Researcher: The target is a bacterial DUF1508 domain-containing protein, or possibly one domain of it, and the binder is an antibody Fv, numbered sequentially along each chain.

Target: MAQGYYKLKGGASYRFTLLAANHEVILTSQSYDSKAGAEGGIESVRNNGPDAKNFEKKVSSASQPYFVLKAGNGQIIGTSEMYSSEAARDNGIASVQTNSPSATVKEE

Starting design: VH: EVQLVESGGGLIQPGGSLRLSCAASGLTLSKAAISWVRQAPGKGLEWVSVINGDDEIYYADSVKGRFTISRDNSKNTLYLQMNSLRAEDTAVYYCARLQNDGSSWGQGTLVTVSS VL: DIQMTQSPSSLSASVGDRVTITCQASQDIEMELNWYQQKPGKAPKLLIYDALLLQTGVPSRFSGSGSGTDFTFTISSLQPEDIATYYCQQSYSDRWTFGQGTRLEIK

What is the site like?

Modeller: It spans the target's strands and loops around Lys7 to Arg15, Gln30 to Ser34, Ser60 to Tyr66 and Thr79 to Met82, plus Lys35 in a helix. Every structure and outcome here is computed, not measured.

Researcher: Each step edits the working design, the best so far. Is the starting binder improved by phenylalanine in place of VL Leu52?

Modeller: The predictions say so, and this becomes the working design. Both side chains in this CDR-L2 position rest on target Tyr66 and Met82, but the ring may cover that hydrophobic surface better. VL Leu53 also shifts from target Ile76 to Tyr66 and Thr79, and VL Glu30 gains a salt bridge to target Lys7.

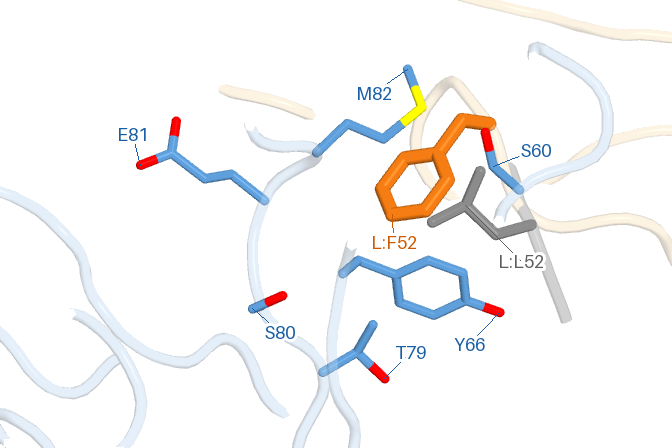
Phenylalanine in place of VL Leu52 near target Tyr66 and Met82, with the old side chain gray, the new one orange and target residues blue. Only one of the repeated predictions is pictured each time, with dashes for its possible hydrogen bonds; the description keeps to bonds found in a majority of the models.

Researcher: If built, would a variant with arginine in place of VL Trp96 beat the working design?

Modeller: Probably not; it is predicted to fall far short. This CDR-L3 tryptophan lies against target Ala12. Arginine instead hydrogen-bonds to target Ser13, and VL Tyr92 stops packing against target Lys9. One polar contact may be poor compensation for replacing a large ring with a charge.

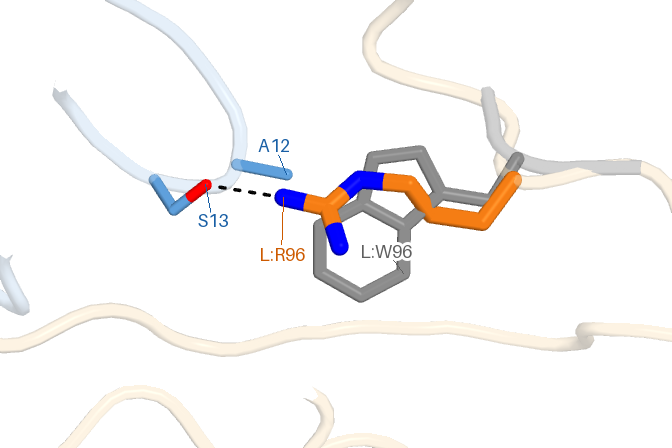
Arginine in place of VL Trp96, with target Ala12 and Ser13.

Researcher: Should isoleucine in place of VL Leu53 make binding worse?

Modeller: Yes, it is expected to be worse. Isoleucine still touches target Tyr66 and Thr79, and a couple of contacts appear elsewhere, so the contacts don't explain the drop. Branching nearer the backbone may fit less comfortably.

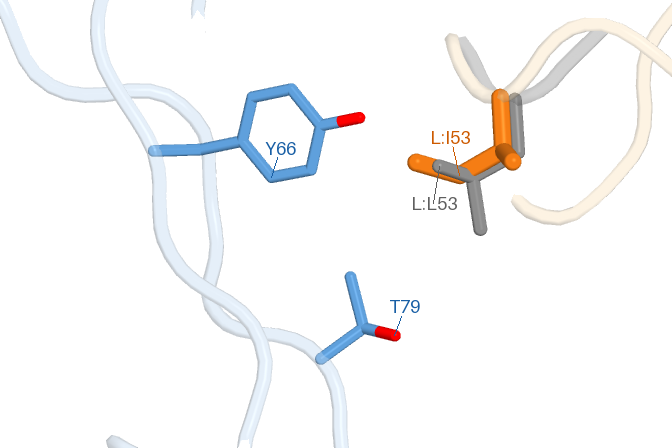
Isoleucine in place of VL Leu53, with target Tyr66 and Thr79.

Researcher: What happens with alanine in place of VL Leu53?

Modeller: Predicted binding deteriorates sharply, and no reliable pose emerges. A methyl group probably cannot reach across target Tyr66 and Thr79 as leucine does. Taken with isoleucine, this suggests that both size and shape matter, so leucine stays.

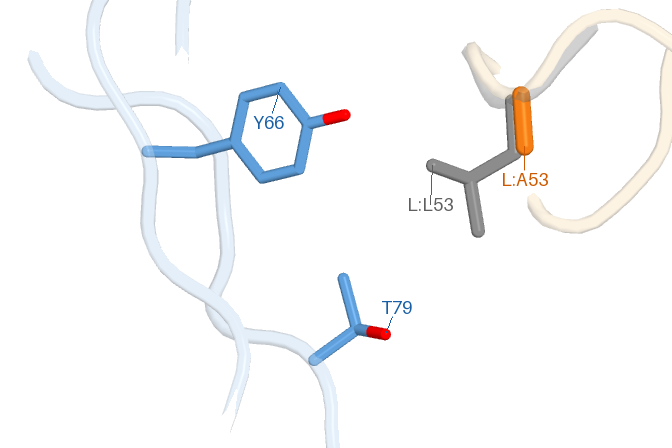
Alanine in place of VL Leu53, overlaid on the earlier pose, with target Tyr66 and Thr79.

Researcher: Is the binder improved by arginine in place of VH Gly53?

Modeller: It appears not; predicted binding is about the same, and glycine stays. In CDR-H2, glycine makes a backbone-to-backbone hydrogen bond with target Asp33. Arginine trades that for packing against target Asp33 and Ser34, while VH Ala33 and Asp54 lose hydrogen bonds. New packing, including some around target Gly11 and Ala12, may offset the losses.

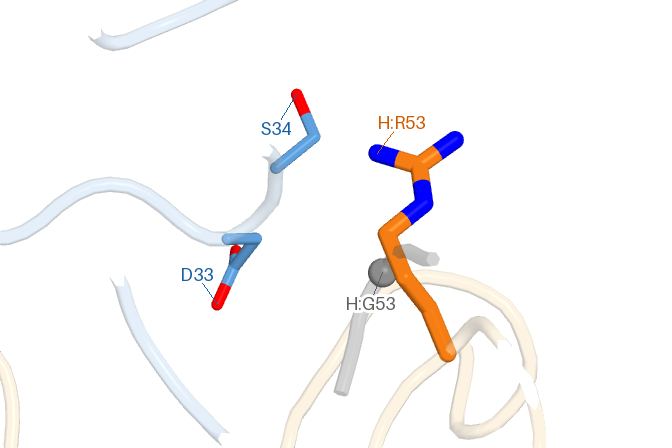
Arginine in place of VH Gly53, with target Asp33 and Ser34.

Researcher: Would phenylalanine in place of VH Gly53 beat the working design?

Modeller: Probably not; the prediction is weaker binding. The ring settles against target Ala12, Ser13 and Asp33, but the same hydrogen bonds disappear. Either large side chain seems to disturb the close backbone approach, and arginine's positive charge may compensate better beside an aspartate.

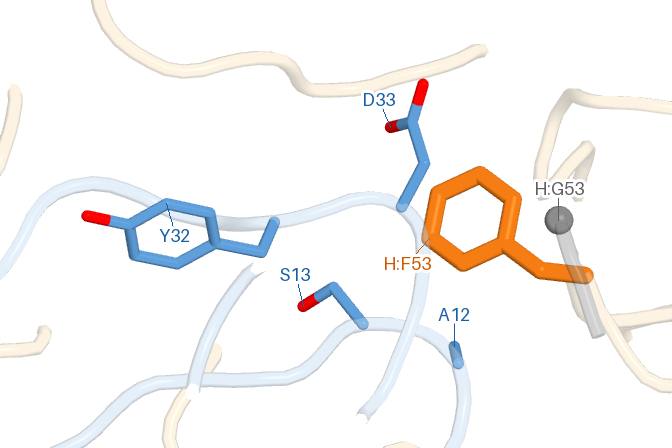
Phenylalanine in place of VH Gly53, with target Ala12, Ser13, Tyr32 and Asp33.

Researcher: Should we expect worse binding with histidine in place of VH Ala33?

Modeller: No, it is predicted to bind better, and it joins VL Phe52 in the working design. This CDR-H1 position keeps its backbone hydrogen bond to target Asp33. Histidine adds one to the backbone of target Ala12 and packs against Ser13 and Asp33, so its polar ring plausibly bridges the two target loops. The gain comes even though VH Asp54 loses its bond to target Tyr14 and VL Trp96 leaves target Ala12.

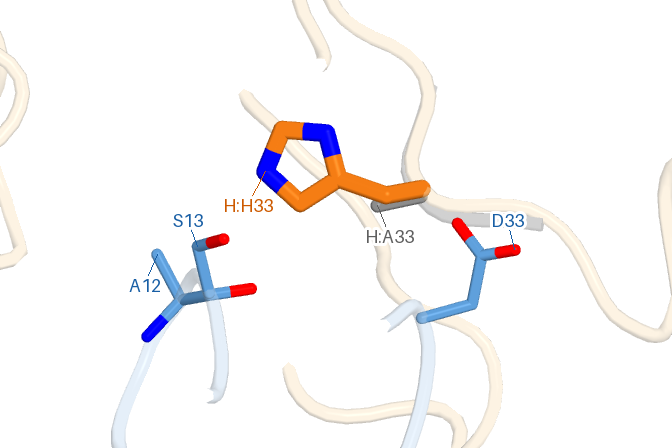
Histidine in place of VH Ala33, with target Ala12, Ser13 and Asp33.

Researcher: What happens when the binder carries valine in place of VL Ile29?

Modeller: Predicted binding stays about level, and the edit is not kept. Neither side chain in this CDR-L1 position touches the target consistently, which may be why trimming a carbon matters little. VH Gln99 loses a hydrogen bond to target Asp33 without evident cost.

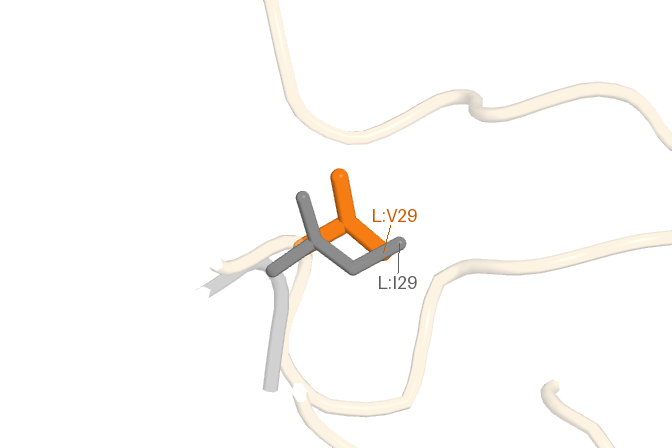
Valine in place of VL Ile29, with no target residue close enough to draw.

Researcher: Is the binder improved by asparagine in place of VH Asp54?

Modeller: It appears not; modelled binding is much worse. This CDR-H2 aspartate sits against target Ser34 and hydrogen-bonds to the backbone of Lys35. Asparagine only grazes the area, and VH Glu56 stops packing on target Tyr14. The shapes are similar, so the charge probably matters: carboxylates suit the exposed backbone amides where a helix begins.

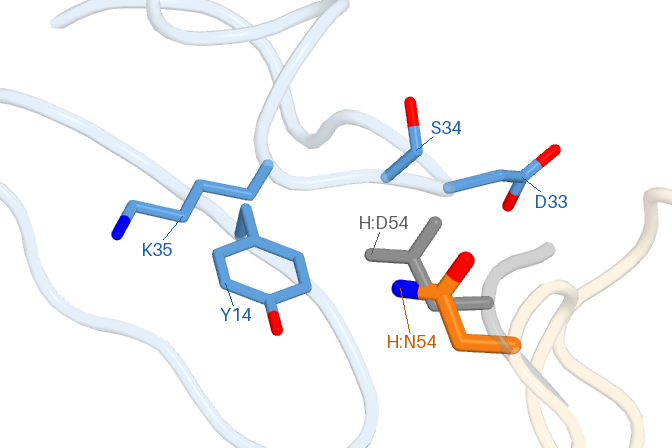
Asparagine in place of VH Asp54, with target Tyr14, Asp33, Ser34 and Lys35.

Researcher: Would methionine in place of VH Asp54 outdo the working design?

Modeller: Probably not; it is expected to trail far behind. Methionine keeps no lasting contact with the target, and neighbouring VH Gly53 loses its backbone bond to target Asp33. A hydrophobic chain seems unable to replace the polar hold on target Lys35.

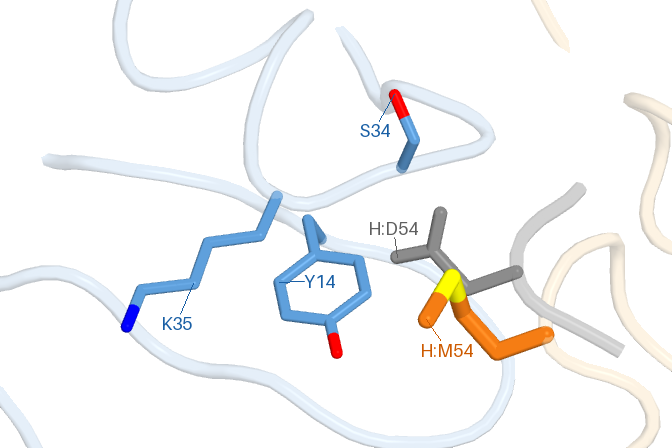
Methionine in place of VH Asp54, with target Tyr14, Ser34 and Lys35.

Researcher: Should glycine in place of VL Asp94 weaken binding?

Modeller: No, the prediction is about the same, so the working design stands. In CDR-L3, the aspartate touches target Gly11 and hydrogen-bonds to the backbone of Ala12, whereas glycine scarcely reaches either. VH Asn52 also loses its bond to target Ala12, but new bonds from VH His33 to target Asp33 and VH Gln99 to target Ser31 may make up the difference.

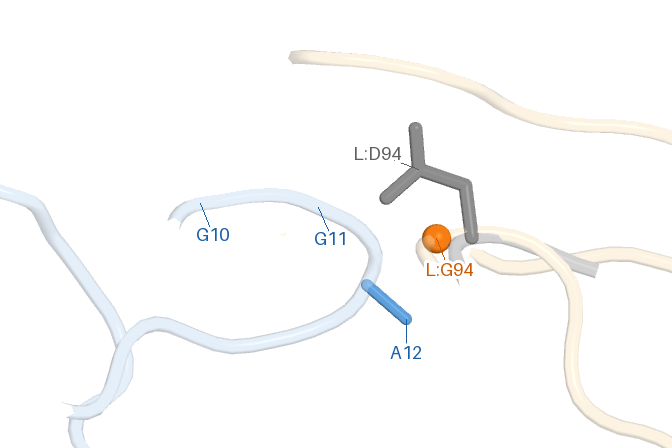
Glycine in place of VL Asp94, with target Gly10, Gly11 and Ala12.

Researcher: What does isoleucine in place of VL Phe52 do?

Modeller: Predicted binding deteriorates greatly. In the working design the ring spans target Ser60, Tyr66, Glu81 and Met82, while isoleucine reaches only Tyr66 and Met82. VL Leu54, Phe62 and Ser63 also lose contacts with target Ser61 and Ala62. Since leucine also trails phenylalanine, a broad aromatic face seems to suit this patch.

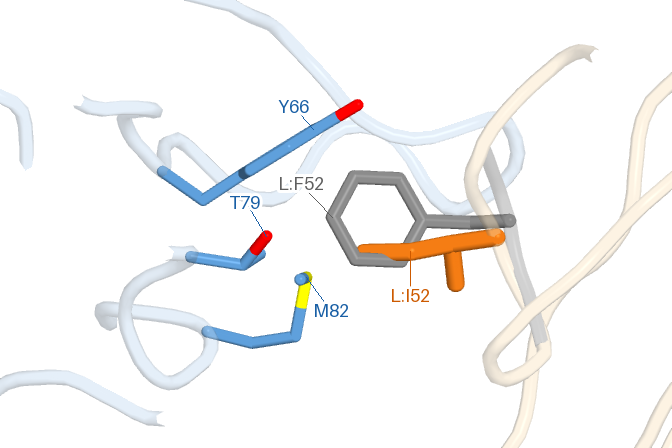
Isoleucine in place of VL Phe52, with the old binder overlaid on the new pose, near target Tyr66, Thr79 and Met82.

Researcher: Is the binder improved by phenylalanine in place of VH Arg97?

Modeller: It appears not; predicted binding is far worse, with no dependable pose. This CDR-H3 arginine forms a salt bridge with target Asp33. Phenylalanine cannot, and would probably leave that carboxylate enclosed without a countercharge.

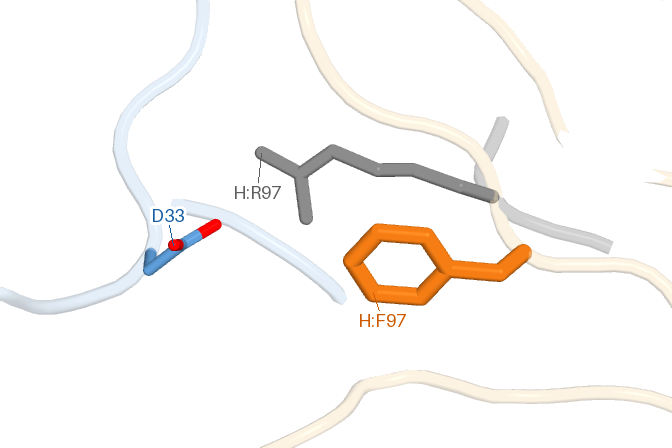
Phenylalanine in place of VH Arg97, with target Asp33.

Researcher: If built, would histidine in place of VH Asn52 beat the working design?

Modeller: Probably not; it is predicted to fall well short, and its placement on the target is uncertain. This CDR-H2 asparagine hydrogen-bonds to the backbone of target Gly11 and Ala12. Histidine is polar too, but its ring may be too bulky to reproduce the amide's geometry.

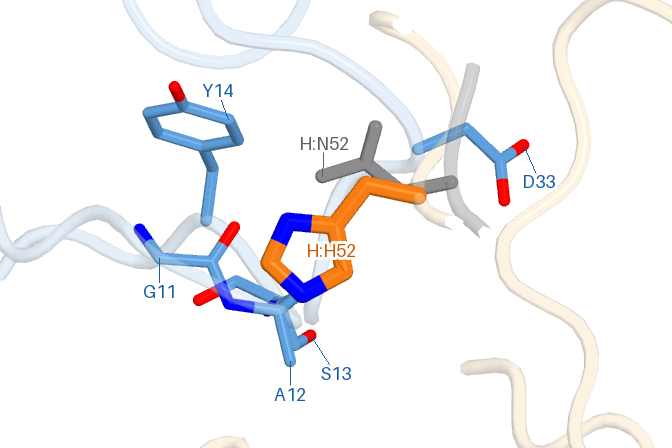
Histidine in place of VH Asn52, overlaid on the earlier pose, with target Gly11 to Tyr14 and Asp33.

Researcher: Should tyrosine in place of VH Asp54 make binding worse?

Modeller: Yes, far worse in the predictions, which settle on no convincing pose. A large neutral ring probably cannot approach target Ser34 and the Lys35 backbone as aspartate does. Like asparagine and methionine, it lacks the negative charge.

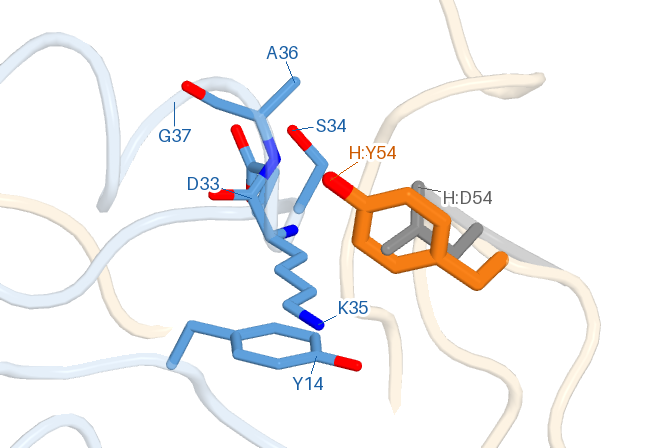
Tyrosine in place of VH Asp54, overlaid on the earlier pose, with target Tyr14 and Asp33 to Gly37.

Researcher: What happens with threonine in place of VH Asn52?

Modeller: Predicted binding declines, so asparagine stays. Threonine packs against target Ala12 and Tyr14 and hydrogen-bonds to Tyr14, but gives up the backbone bonds to Gly11 and Ala12. VH Glu56 loses its own hold on target Tyr14. As with histidine, the amide's fit to this loop seems hard to replace.

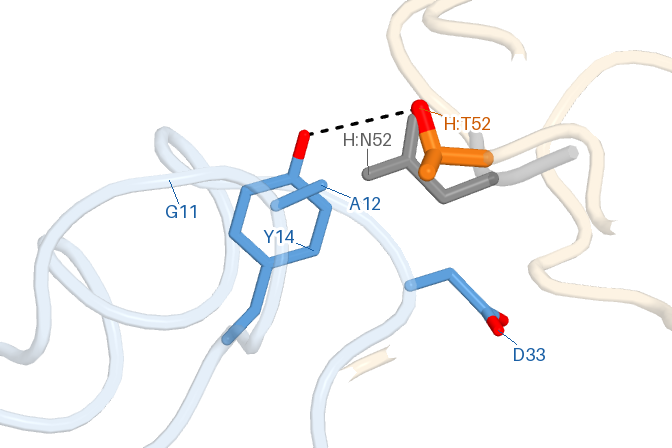
Threonine in place of VH Asn52, with target Gly11, Ala12, Tyr14 and Asp33.

Researcher: Which design is best overall?

Modeller: The one with phenylalanine in place of VL Leu52 and histidine in place of VH Ala33. It is predicted to bind far better than the start, with a confidently modelled interface.

Final design: VH: EVQLVESGGGLIQPGGSLRLSCAASGLTLSKAHISWVRQAPGKGLEWVSVINGDDEIYYADSVKGRFTISRDNSKNTLYLQMNSLRAEDTAVYYCARLQNDGSSWGQGTLVTVSS VL: DIQMTQSPSSLSASVGDRVTITCQASQDIEMELNWYQQKPGKAPKLLIYDAFLLQTGVPSRFSGSGSGTDFTFTISSLQPEDIATYYCQQSYSDRWTFGQGTRLEIK

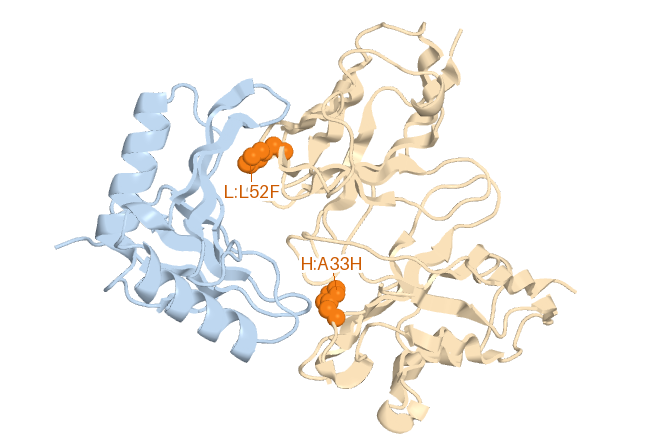
The final complex, with the target pale blue, the binder pale orange and the side chains that differ from the start as orange spheres.

Researcher: What does this target want from a binder?

Modeller: The predictions favor precise polar contacts from VH: arginine at 97 for target Asp33, aspartate at 54 for the Lys35 backbone, asparagine at 52 for Gly11 and Ala12, and histidine at 33 between the loops. From VL, they favor an aromatic ring at 52 and leucine at 53 over the patch around target Tyr66, with tryptophan kept at 96. VL Glu30, Glu32 and Asp50 pair with target Lys7, Lys9 and Arg15, though no step tests them.

The predictions argue against neutralizing VH Asp54 or Arg97, replacing VH Asn52, putting phenylalanine at VH 53, shrinking or rebranching VL Phe52 or Leu53, and putting arginine at VL 96. Valine at VL 29, glycine at VL 94 and arginine at VH 53 appear tolerated, but bring no predicted gain.